Fitting a nanobody to a Segatella copri AAA domain-containing protein

The surface this nanobody covers, on an AAA domain-containing protein from Segatella copri, pairs two helical leucines with strands bearing an isoleucine and two tryptophans. Polar and charged residues lie alongside them.

Target sequence: MFNRIIIQELKQWRAKKDRKPLIMLGARQVGKTSVLQKFGEEYFEHCAYFSLNEEEGVCDIFRKTKNPLQIIEQLSYLTSEPILPQKTLLILDEIQDCPEAISAMKYFCEKTPEYVVACAGSLLGLAFGHQGFSFFLIIFNEKKDIWVKRGEEWVKR

Starting nanobody: QVQLQESGGGLVQAGGSLRLSCAASGSISSIYYAGWYRQAPGKQRELVAVILLEVTDYADSVKGRFTISRDNAKNTVYLQMDSLRPEDTAVYYCNARMEGDPSRSYWGQGTQVTVSS

Predicted complex (target, then binder):
Amino acid sequence: MFNRIIIQELKQWRAKKDRKPLIMLGARQVGKTSVLQKFGEEYFEHCAYFSLNEEEGVCDIFRKTKNPLQIIEQLSYLTSEPILPQKTLLILDEIQDCPEAISAMKYFCEKTPEYVVACAGSLLGLAFGHQGFSFFLIIFNEKKDIWVKRGEEWVKR
Amino acid sequence: QVQLQESGGGLVQAGGSLRLSCAASGSISSIYYAGWYRQAPGKQRELVAVILLEVTDYADSVKGRFTISRDNAKNTVYLQMDSLRPEDTAVYYCNARMEGDPSRSYWGQGTQVTVSS
């Protein structure tokens, strides 16, 4: 039930014409990273995963440029997975550890929407609510209750 | 005009407990997001607990000892602090956002917590 509901929301998010970058927030035990990786494995040709708190140099790429194509090029040197428009799910985990990556998501949405980007992070680590840019948000707790932000409203799934 | 009032601070022995409250007044809207921050003398303010809707998260230094909760009927957020340590000594501040105005947050005046050995 829980994974099926999240996968259903991810499929709907992927299909949106004006798709915004996704952030998945939730308790570590509920497996937000593994759900994203499962989604990438099942619905994309490639899945490129980066952890912003464990992989040195990844956040430095976001610090050096805000140009999405330059970011993609530099990330491609750090993985064997191709990062291709439409075909690759790009996963940025622990996004709260790199504020520059959070800021860059606006430019991915505006300039290169063909790249499908999903983020995961902690509620504590995000300065929630002061960004001038909105994300597609999925939030879930340790009890596997799920909320999705639709416009300015939260919907429990 | 929204105002937040913290209460429940005080002096407590190490190993003891306190419950902080943060009550919102001046709005018909409920608190949907709240964070508890603390600031010890000479230190930067740090976020220790957060609640968004029904989802909570905690700093590693307080995980397992502190519990954040919300009572919408009273428009109040709580921080239950158990197994208190001298290093928890600080002024505790509530930061909250109200439904219908997610772009604006409000701060309380702070409540002192002092944990003696």
């Amino acid at each position: 039930m829980f994974n099926r509901i999240i996968i259903q929301e991810l499929k709907q998010w992927r299909a949106k014409k004006d798709r915004k970058p996704l952030i998945m927030l939730g308790a570590r035990q509920v497996g937000k990273t593994s759900v994203l990786q499962k989604f990438g494995e099942e619905y994309f040709e490639h899945c490129a995963y980066f952890s912003l708190n464990e992989e040195e140099g990844v956040c430095d790429i976001f610090r050096k440029t805000k140009n999405p194509l330059q970011i993609i090029e530099q990330l491609s040197y750090l993985t064997s997975e191709p990062i291709l428009p439409q075909k690759t799910l790009l996963i940025l985990d622990e996004i709260q550890d790199c504020p520059e990556a959070i800021s860059a998501m606006k430019y991915f949405c505006e300039k290169t929407p063909e790249y499908v980007v999903a983020c995961a992070g902690s509620l504590l680590g995000l300065a929630f609510g002061h960004q001038g840019f909105s994300f597609f948000l999925i939030i879930f707790n340790e009890k596997k209750d799920i909320w999705v932000k639709r416009g300015e409203e939260w919907v429990k799934r | 005009q929204v105002q937040l009032q913290e209460s429940g601070g005080g002096l407590v022995q190490a190993g003891g407990s306190l419950r902080l409250s943060c009550a919102a007044s001046g709005s018909i809207s409920s608190i949907y997001y709240a964070g508890w921050y603390r600031q010890a003398p000479g230190k930067q303010r740090e976020l220790v607990a957060v609640i968004l809707l029904e989802v909570t998260d905690y700093a590693d230094s307080v995980k397992g000892r502190f519990t954040i909760s919300r009572d919408n009927a009273k428009n109040t957020v709580y921080l239950q602090m158990d197994s208190l340590r001298p290093e928890d000594t600080a002024v505790y501040y509530c930061n909250a956002r109200m439904e219908g105005d997610p772009s604006r947050s409000y701060w309380g005046q702070g409540t002192q917590v002092t944990v003696s050995s």

Numbering runs sequentially along each chain, without an antibody scheme. Initially, CDR2 supplies most contacts: binder Val50, Leu52, Val55 and Asp57 gather around target Leu123, while binder Leu53 meets target Trp147 and Trp154. All structures and outcomes here are computed predictions, not laboratory measurements. Each trial mutates the baseline, the best design so far, and is compared with it.

1. What happens with p.Tyr33Lys/p.Asp57Phe? The design ranks far lower and has no reliable placement on the target. Binder Tyr33, in CDR1, has no steady contact to lose, but Asp57 hydrogen-bonds to the backbone of target Leu123 and Leu124. A phenylalanine side chain cannot do that, a plausible cause, although the lysine may contribute.

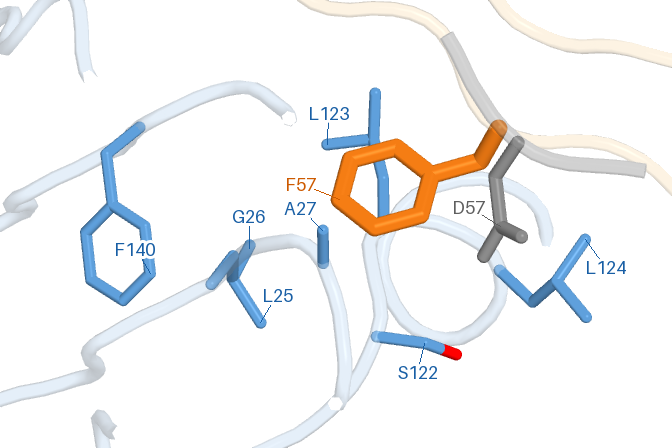
Binder p.Asp57Phe near target Leu123 and Leu124, with the old side chain gray, the new one orange and target residues blue. Throughout, dashed lines are the polar contacts of just the one model drawn; the description keeps to bonds found in a majority of the models.

2. Does a positive charge in CDR2, through p.Tyr58Arg, make a difference? The ranking is about the same. Tyrosine and arginine both merely graze target Leu124, so the interface probably asks little of this side chain.

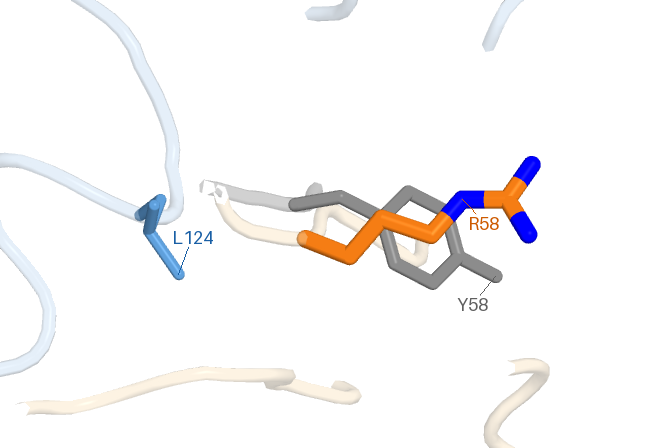
Binder p.Tyr58Arg beside target Leu124.

3. What about removing a CDR2 charge with p.Glu54Pro? This ranks lower, and its placement is uncertain. Binder Glu54 rests against target Trp147, close to the like charge of target Asp145. Proline removes that possible repulsion, but it also restricts the backbone and lacks a polar tip, which may cost more.

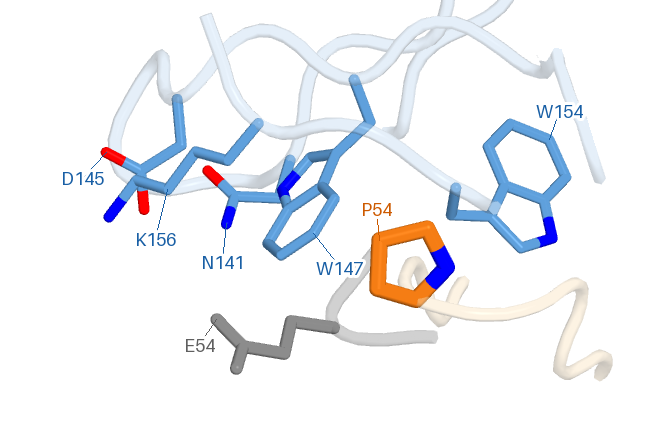
Binder p.Glu54Pro near target Asp145 and Trp147.

4. How do two aromatic rings in CDR2, p.Leu52Phe/p.Val55Tyr, fare? They rank lower, with no dependable binding geometry. In the baseline, both binder residues touch target Leu123 and Ile139, and Val55 also meets target Phe140, Asn141 and Trp147. Tyrosine may be too large for so enclosed a spot, but the mutations cannot be judged separately.

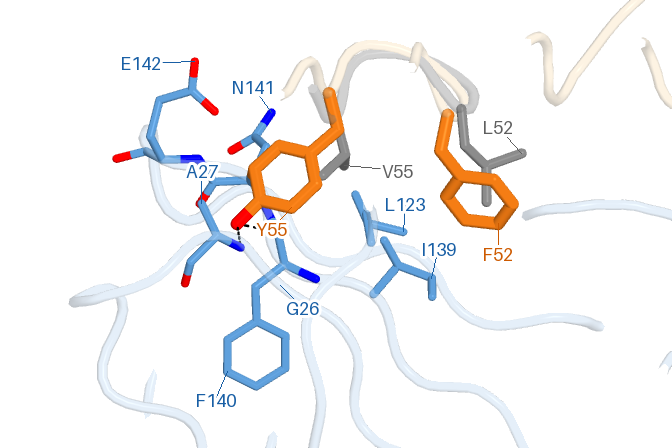
Binder p.Leu52Phe/p.Val55Tyr near target Leu123, Ile139 and Asn141.

5. And p.Leu52Met/p.Val55Asn, at the same positions? Again the design ranks lower and finds no convincing fit. Methionine is more flexible than leucine, and asparagine brings a polar amide to the greasy surface around target Leu123 and Ile139. Either could unsettle the packing.

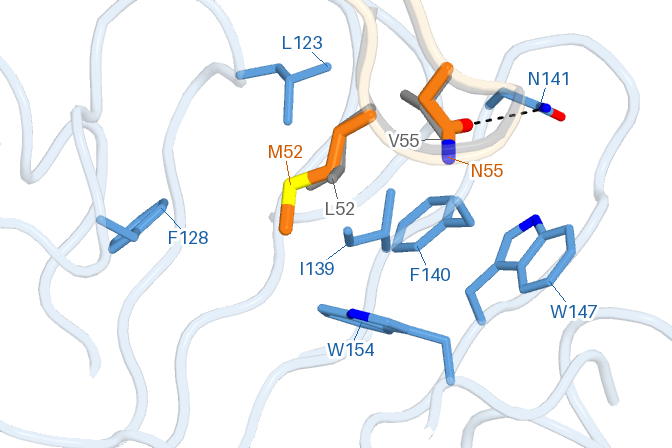
Binder p.Leu52Met/p.Val55Asn near target Leu123, Ile139 and Trp147.

6. What does p.Leu52Ile do alone? It lowers the ranking and leaves the pose in doubt. Isoleucine matches leucine in size but branches closer to the backbone. This suggests that shape matters against target Leu123 and Ile139, beyond simply being hydrophobic.

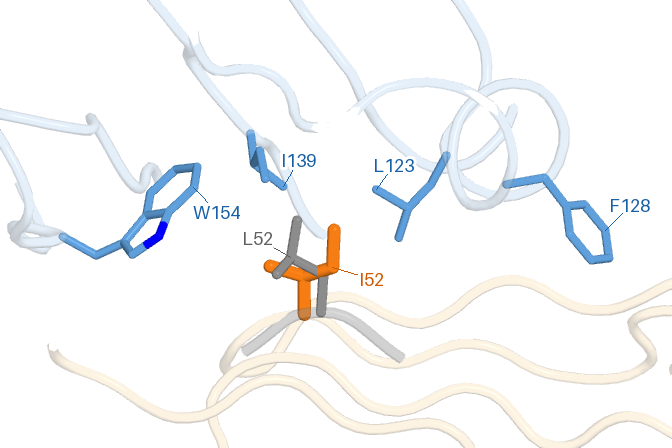
Binder p.Leu52Ile beside target Leu123 and Ile139.

7. Where does exchanging aromatics, with p.Tyr33Trp/p.Tyr58Phe, leave the design? About level with the baseline. Binder Trp33 reaches target Leu123 and Ala127, where tyrosine has no consistent partner, and Phe58 still only brushes target Leu124. The added contacts bring no evident benefit, so the starting design remains the baseline.

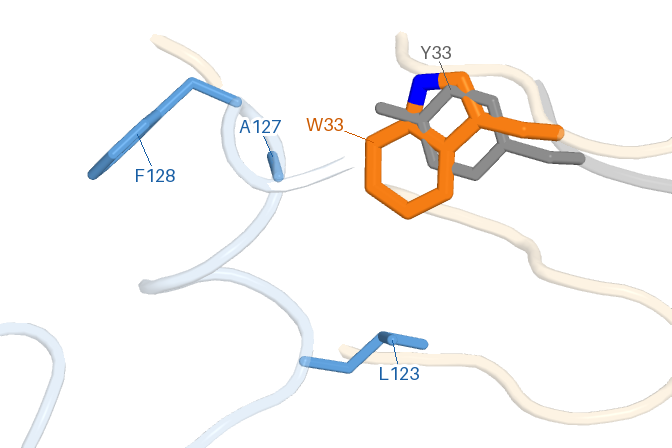
Binder p.Tyr33Trp near target Leu123, Ala127 and Phe128.

8. What if both CDR2 valines grow, through p.Val50Leu/p.Val55Tyr? The result ranks lower, without a trustworthy pose. Binder Val50 sits against target Leu123 and Leu124, where extra bulk could crowd the helix. Every replacement of binder Val55 so far accompanies a drop, hinting at a tight fit, though each comes with another mutation.

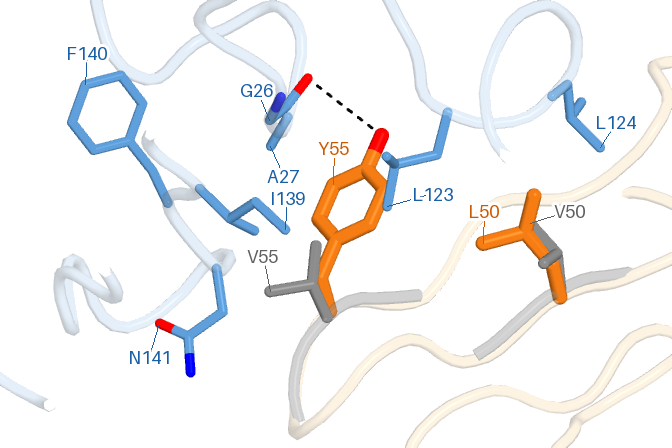
Binder p.Val50Leu/p.Val55Tyr near target Leu123, Leu124 and Ile139.

9. How does p.Pro102Ser, in CDR3, compare? It ranks higher and becomes the baseline. Proline scarcely reaches target Glu152, whereas serine hydrogen-bonds to it through both side chain and backbone. Serine offers a hydroxyl and a backbone NH that proline lacks, which likely explains the gain. Binder Leu52 also picks up contact with target Trp154.

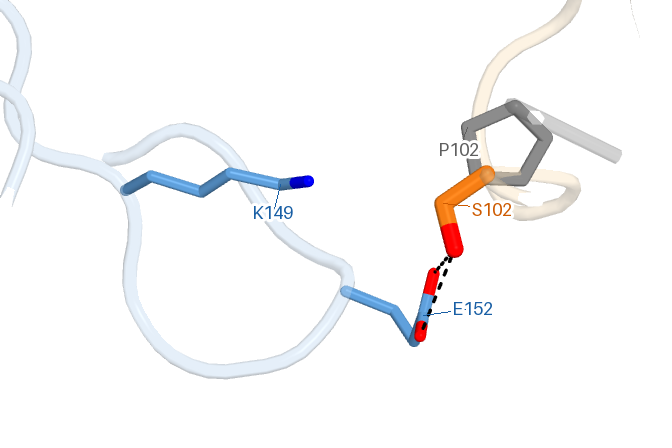
Binder p.Pro102Ser near target Lys149 and Glu152.

10. With binder Ser102 in place, what comes of p.Leu53Gln? The ranking hardly moves, and leucine stays. Both side chains lie against target Trp147 and Trp154. Glutamine's methylenes and flat amide can rest on aromatic rings, which may be why this CDR2 position tolerates the polarity.

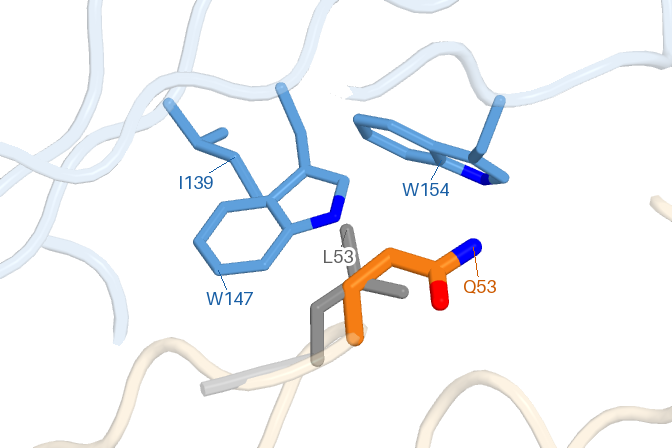
Binder p.Leu53Gln beside target Trp147 and Trp154.

11. What follows when p.Asp57Trp/p.Arg97Ile trades two charges for hydrophobic groups? A far lower ranking, and no secure placement. In the baseline, binder Asp57 hydrogen-bonds to the backbone of target Leu123 and Leu124, and Arg97 in CDR3 to that of target Phe128. Neither replacement offers the same chemistry. As in trial 1, suspicion falls on losing the aspartate, though neither trial isolates it.

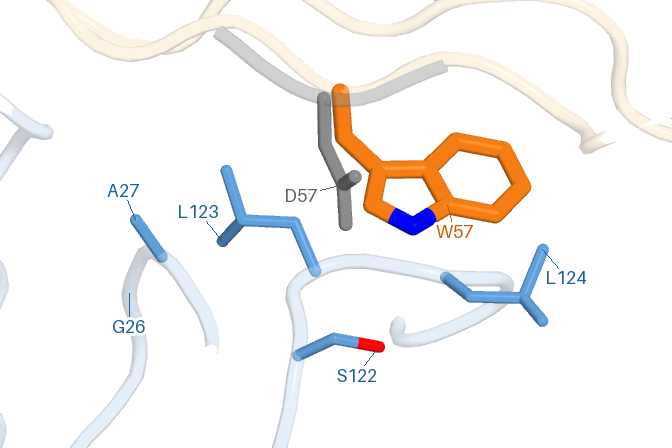
Binder p.Asp57Trp near target Ala27, Leu123 and Leu124.

12. What if CDR1 loses a ring and CDR2 gains one, with p.Tyr33Leu/p.Leu52Phe? This pair ranks higher and is carried forward. Binder Leu33 keeps the contact that tyrosine by now makes with target Phe128 and adds target Ala127. Binder Phe52 retains target Leu123, Ile139 and Trp154 while exchanging Phe128 for Ala127, and binder Leu47 and Val50 now reach that phenylalanine. Binder Glu54 is no longer close to target Asp145, although binder Ser102 loses a hydrogen bond to target Glu152. Fuller packing around the helix may outweigh that loss. Since Phe52 is accommodated here, Tyr55 looks the likelier problem in trial 4.

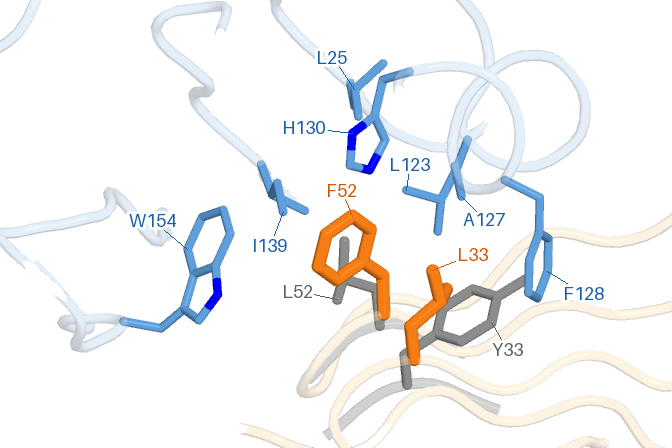
Binder p.Tyr33Leu/p.Leu52Phe near target Leu123, Ala127, Phe128 and Ile139.

13. What is the effect of enlarging two CDR1 residues with p.Ala34Asp/p.Gly35Leu? The design ranks far lower. Both original residues just skim target Phe128. Afterward, binder Asp34 has no stable target contact, Leu35 presses on target Ala127, and the pose shifts. Binder Leu33 and Phe52 gain target Leu126, but Leu33 loses target Ala127 and Phe128, and binder Leu47 loses Phe128 too. Added bulk or charge appears to displace the packing around the helix.

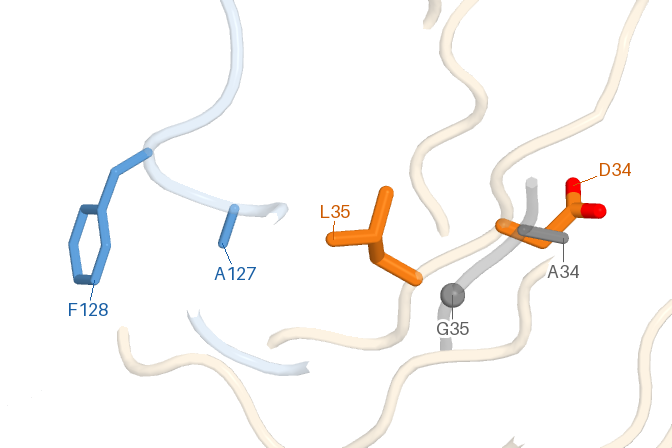
Binder p.Ala34Asp/p.Gly35Leu beside target Ala127 and Phe128.

14. Where does p.Phe52Ile/p.Arg97Tyr rank? Lower than the baseline. Binder Ile52 keeps target Leu123, Ile139 and Trp154 but misses Ala127. Binder Tyr97 leans on target Phe128 and Gln131 in place of arginine's hydrogen bond, and binder Asp57 loses touch with target Ala27. Trial 6 makes isoleucine a reasonable suspect, without clearing the tyrosine.

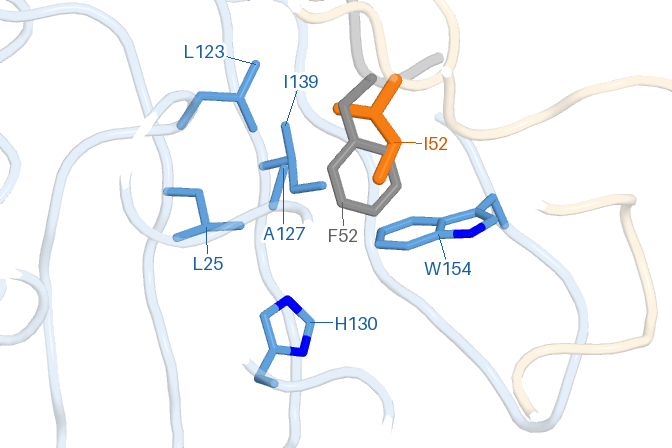
Binder p.Phe52Ile near target Leu123, Ala127, Ile139 and Trp154.

15. Does p.Tyr58Phe matter on its own? The ranking is essentially unchanged, and tyrosine stays. With or without its hydroxyl, the ring makes only glancing contact with target Leu124, consistent with trials 2 and 7.

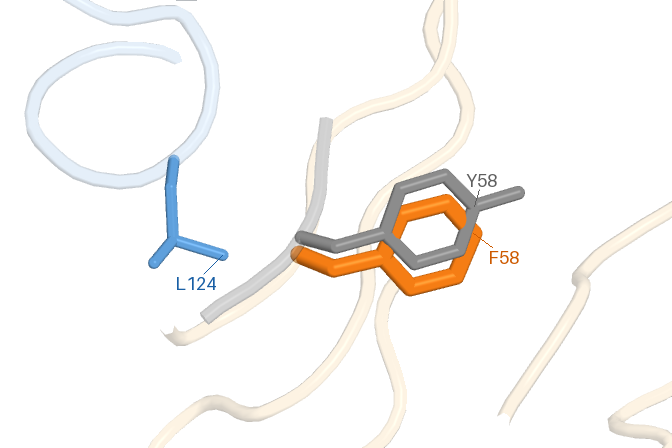
Binder p.Tyr58Phe beside target Leu124.

16. What do a shorter acid and a new ring, p.Glu54Asp/p.Arg97Phe, bring? A higher ranking, and both join the baseline. Binder Asp54 preserves glutamate's salt bridge to target Lys156 and its contact with Trp147, and now also nestles against target Asn141 and hydrogen-bonds to both Asn141 and Trp147. Binder Phe97 lies against target Phe128 instead of bonding to its backbone. Binder Ser102 regains hydrogen bonding to target Glu152, while binder Val55 and Asp57 lose target Trp147 and Ala27, respectively. A better-placed carboxylate, aromatic packing or both could explain the gain.

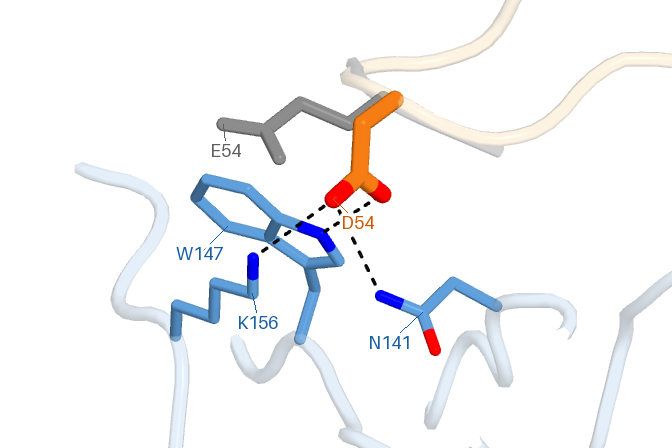
Binder p.Glu54Asp near target Asn141, Trp147 and Lys156.

17. How does the design respond to p.Tyr32Gln/p.Asp101Phe, in CDR1 and CDR3? It ranks far lower. Binder Tyr32 rests on target Trp154, which glutamine hardly reaches. Binder Asp101 only brushes target Glu152, whereas Phe101 meets target Ala127 and Leu137. Meanwhile, binder Phe52 loses target Ala127, and binder Ser102 loses its hydrogen bond to target Lys149 and its backbone bond to Glu152. The new ring may draw CDR3 away from those partners, though losing Tyr32 could matter as much.

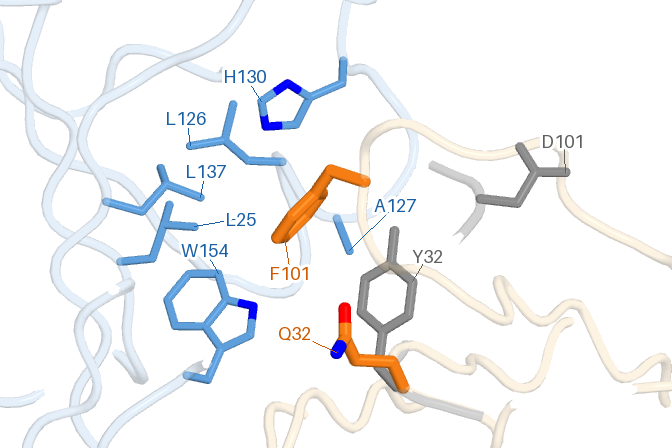
Binder p.Tyr32Gln/p.Asp101Phe near target Ala127, Leu137 and Trp154, with the old binder laid onto the new pose.

The best design overall comes from trial 16 and carries p.Tyr33Leu/p.Leu52Phe/p.Glu54Asp/p.Arg97Phe/p.Pro102Ser. It ranks far higher than the start, and its interface is predicted with moderate confidence.

Final nanobody: QVQLQESGGGLVQAGGSLRLSCAASGSISSIYLAGWYRQAPGKQRELVAVIFLDVTDYADSVKGRFTISRDNAKNTVYLQMDSLRPEDTAVYYCNAFMEGDSSRSYWGQGTQVTVSS

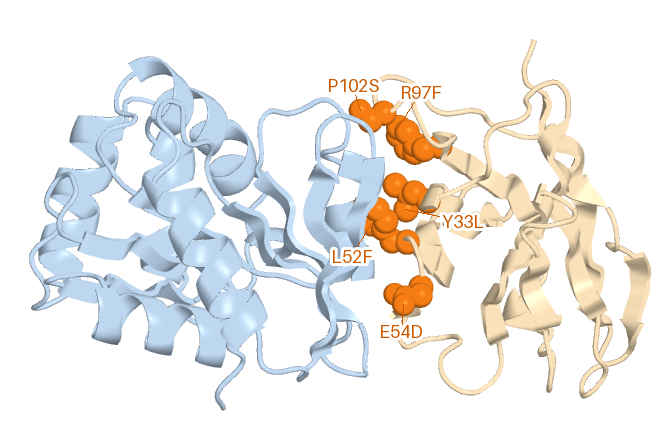
The whole final complex, with the target pale blue, the binder pale orange and side chains that differ from the start as orange spheres.

So what does this target want from a binder? The predictions favor a hydrophobic cover for target Leu123, Leu124, Ala127, Phe128 and Ile139, made from aliphatic binder Leu33 and framework Leu47, compact Val50 and Val55, and aromatic Phe52 and Phe97. Binder Tyr32 and either leucine or glutamine at 53 cover the target's tryptophans, while position 58 seems undemanding.

Around that core, they favor short polar side chains on the binder: Asp57 for the target's helix backbone, Asp54 for target Asn141, Trp147 and Lys156, and Ser102 for target Lys149 and Glu152. Among the retained mutations, only the serine is tested alone.

The predictions disfavor isoleucine at binder position 52 and proline at 54. On the less direct evidence of paired mutations, they also argue against aromatics at 57, bulkier or polar residues at 55, enlarging 34 and 35 together, and combining glutamine at 32 with phenylalanine at 101.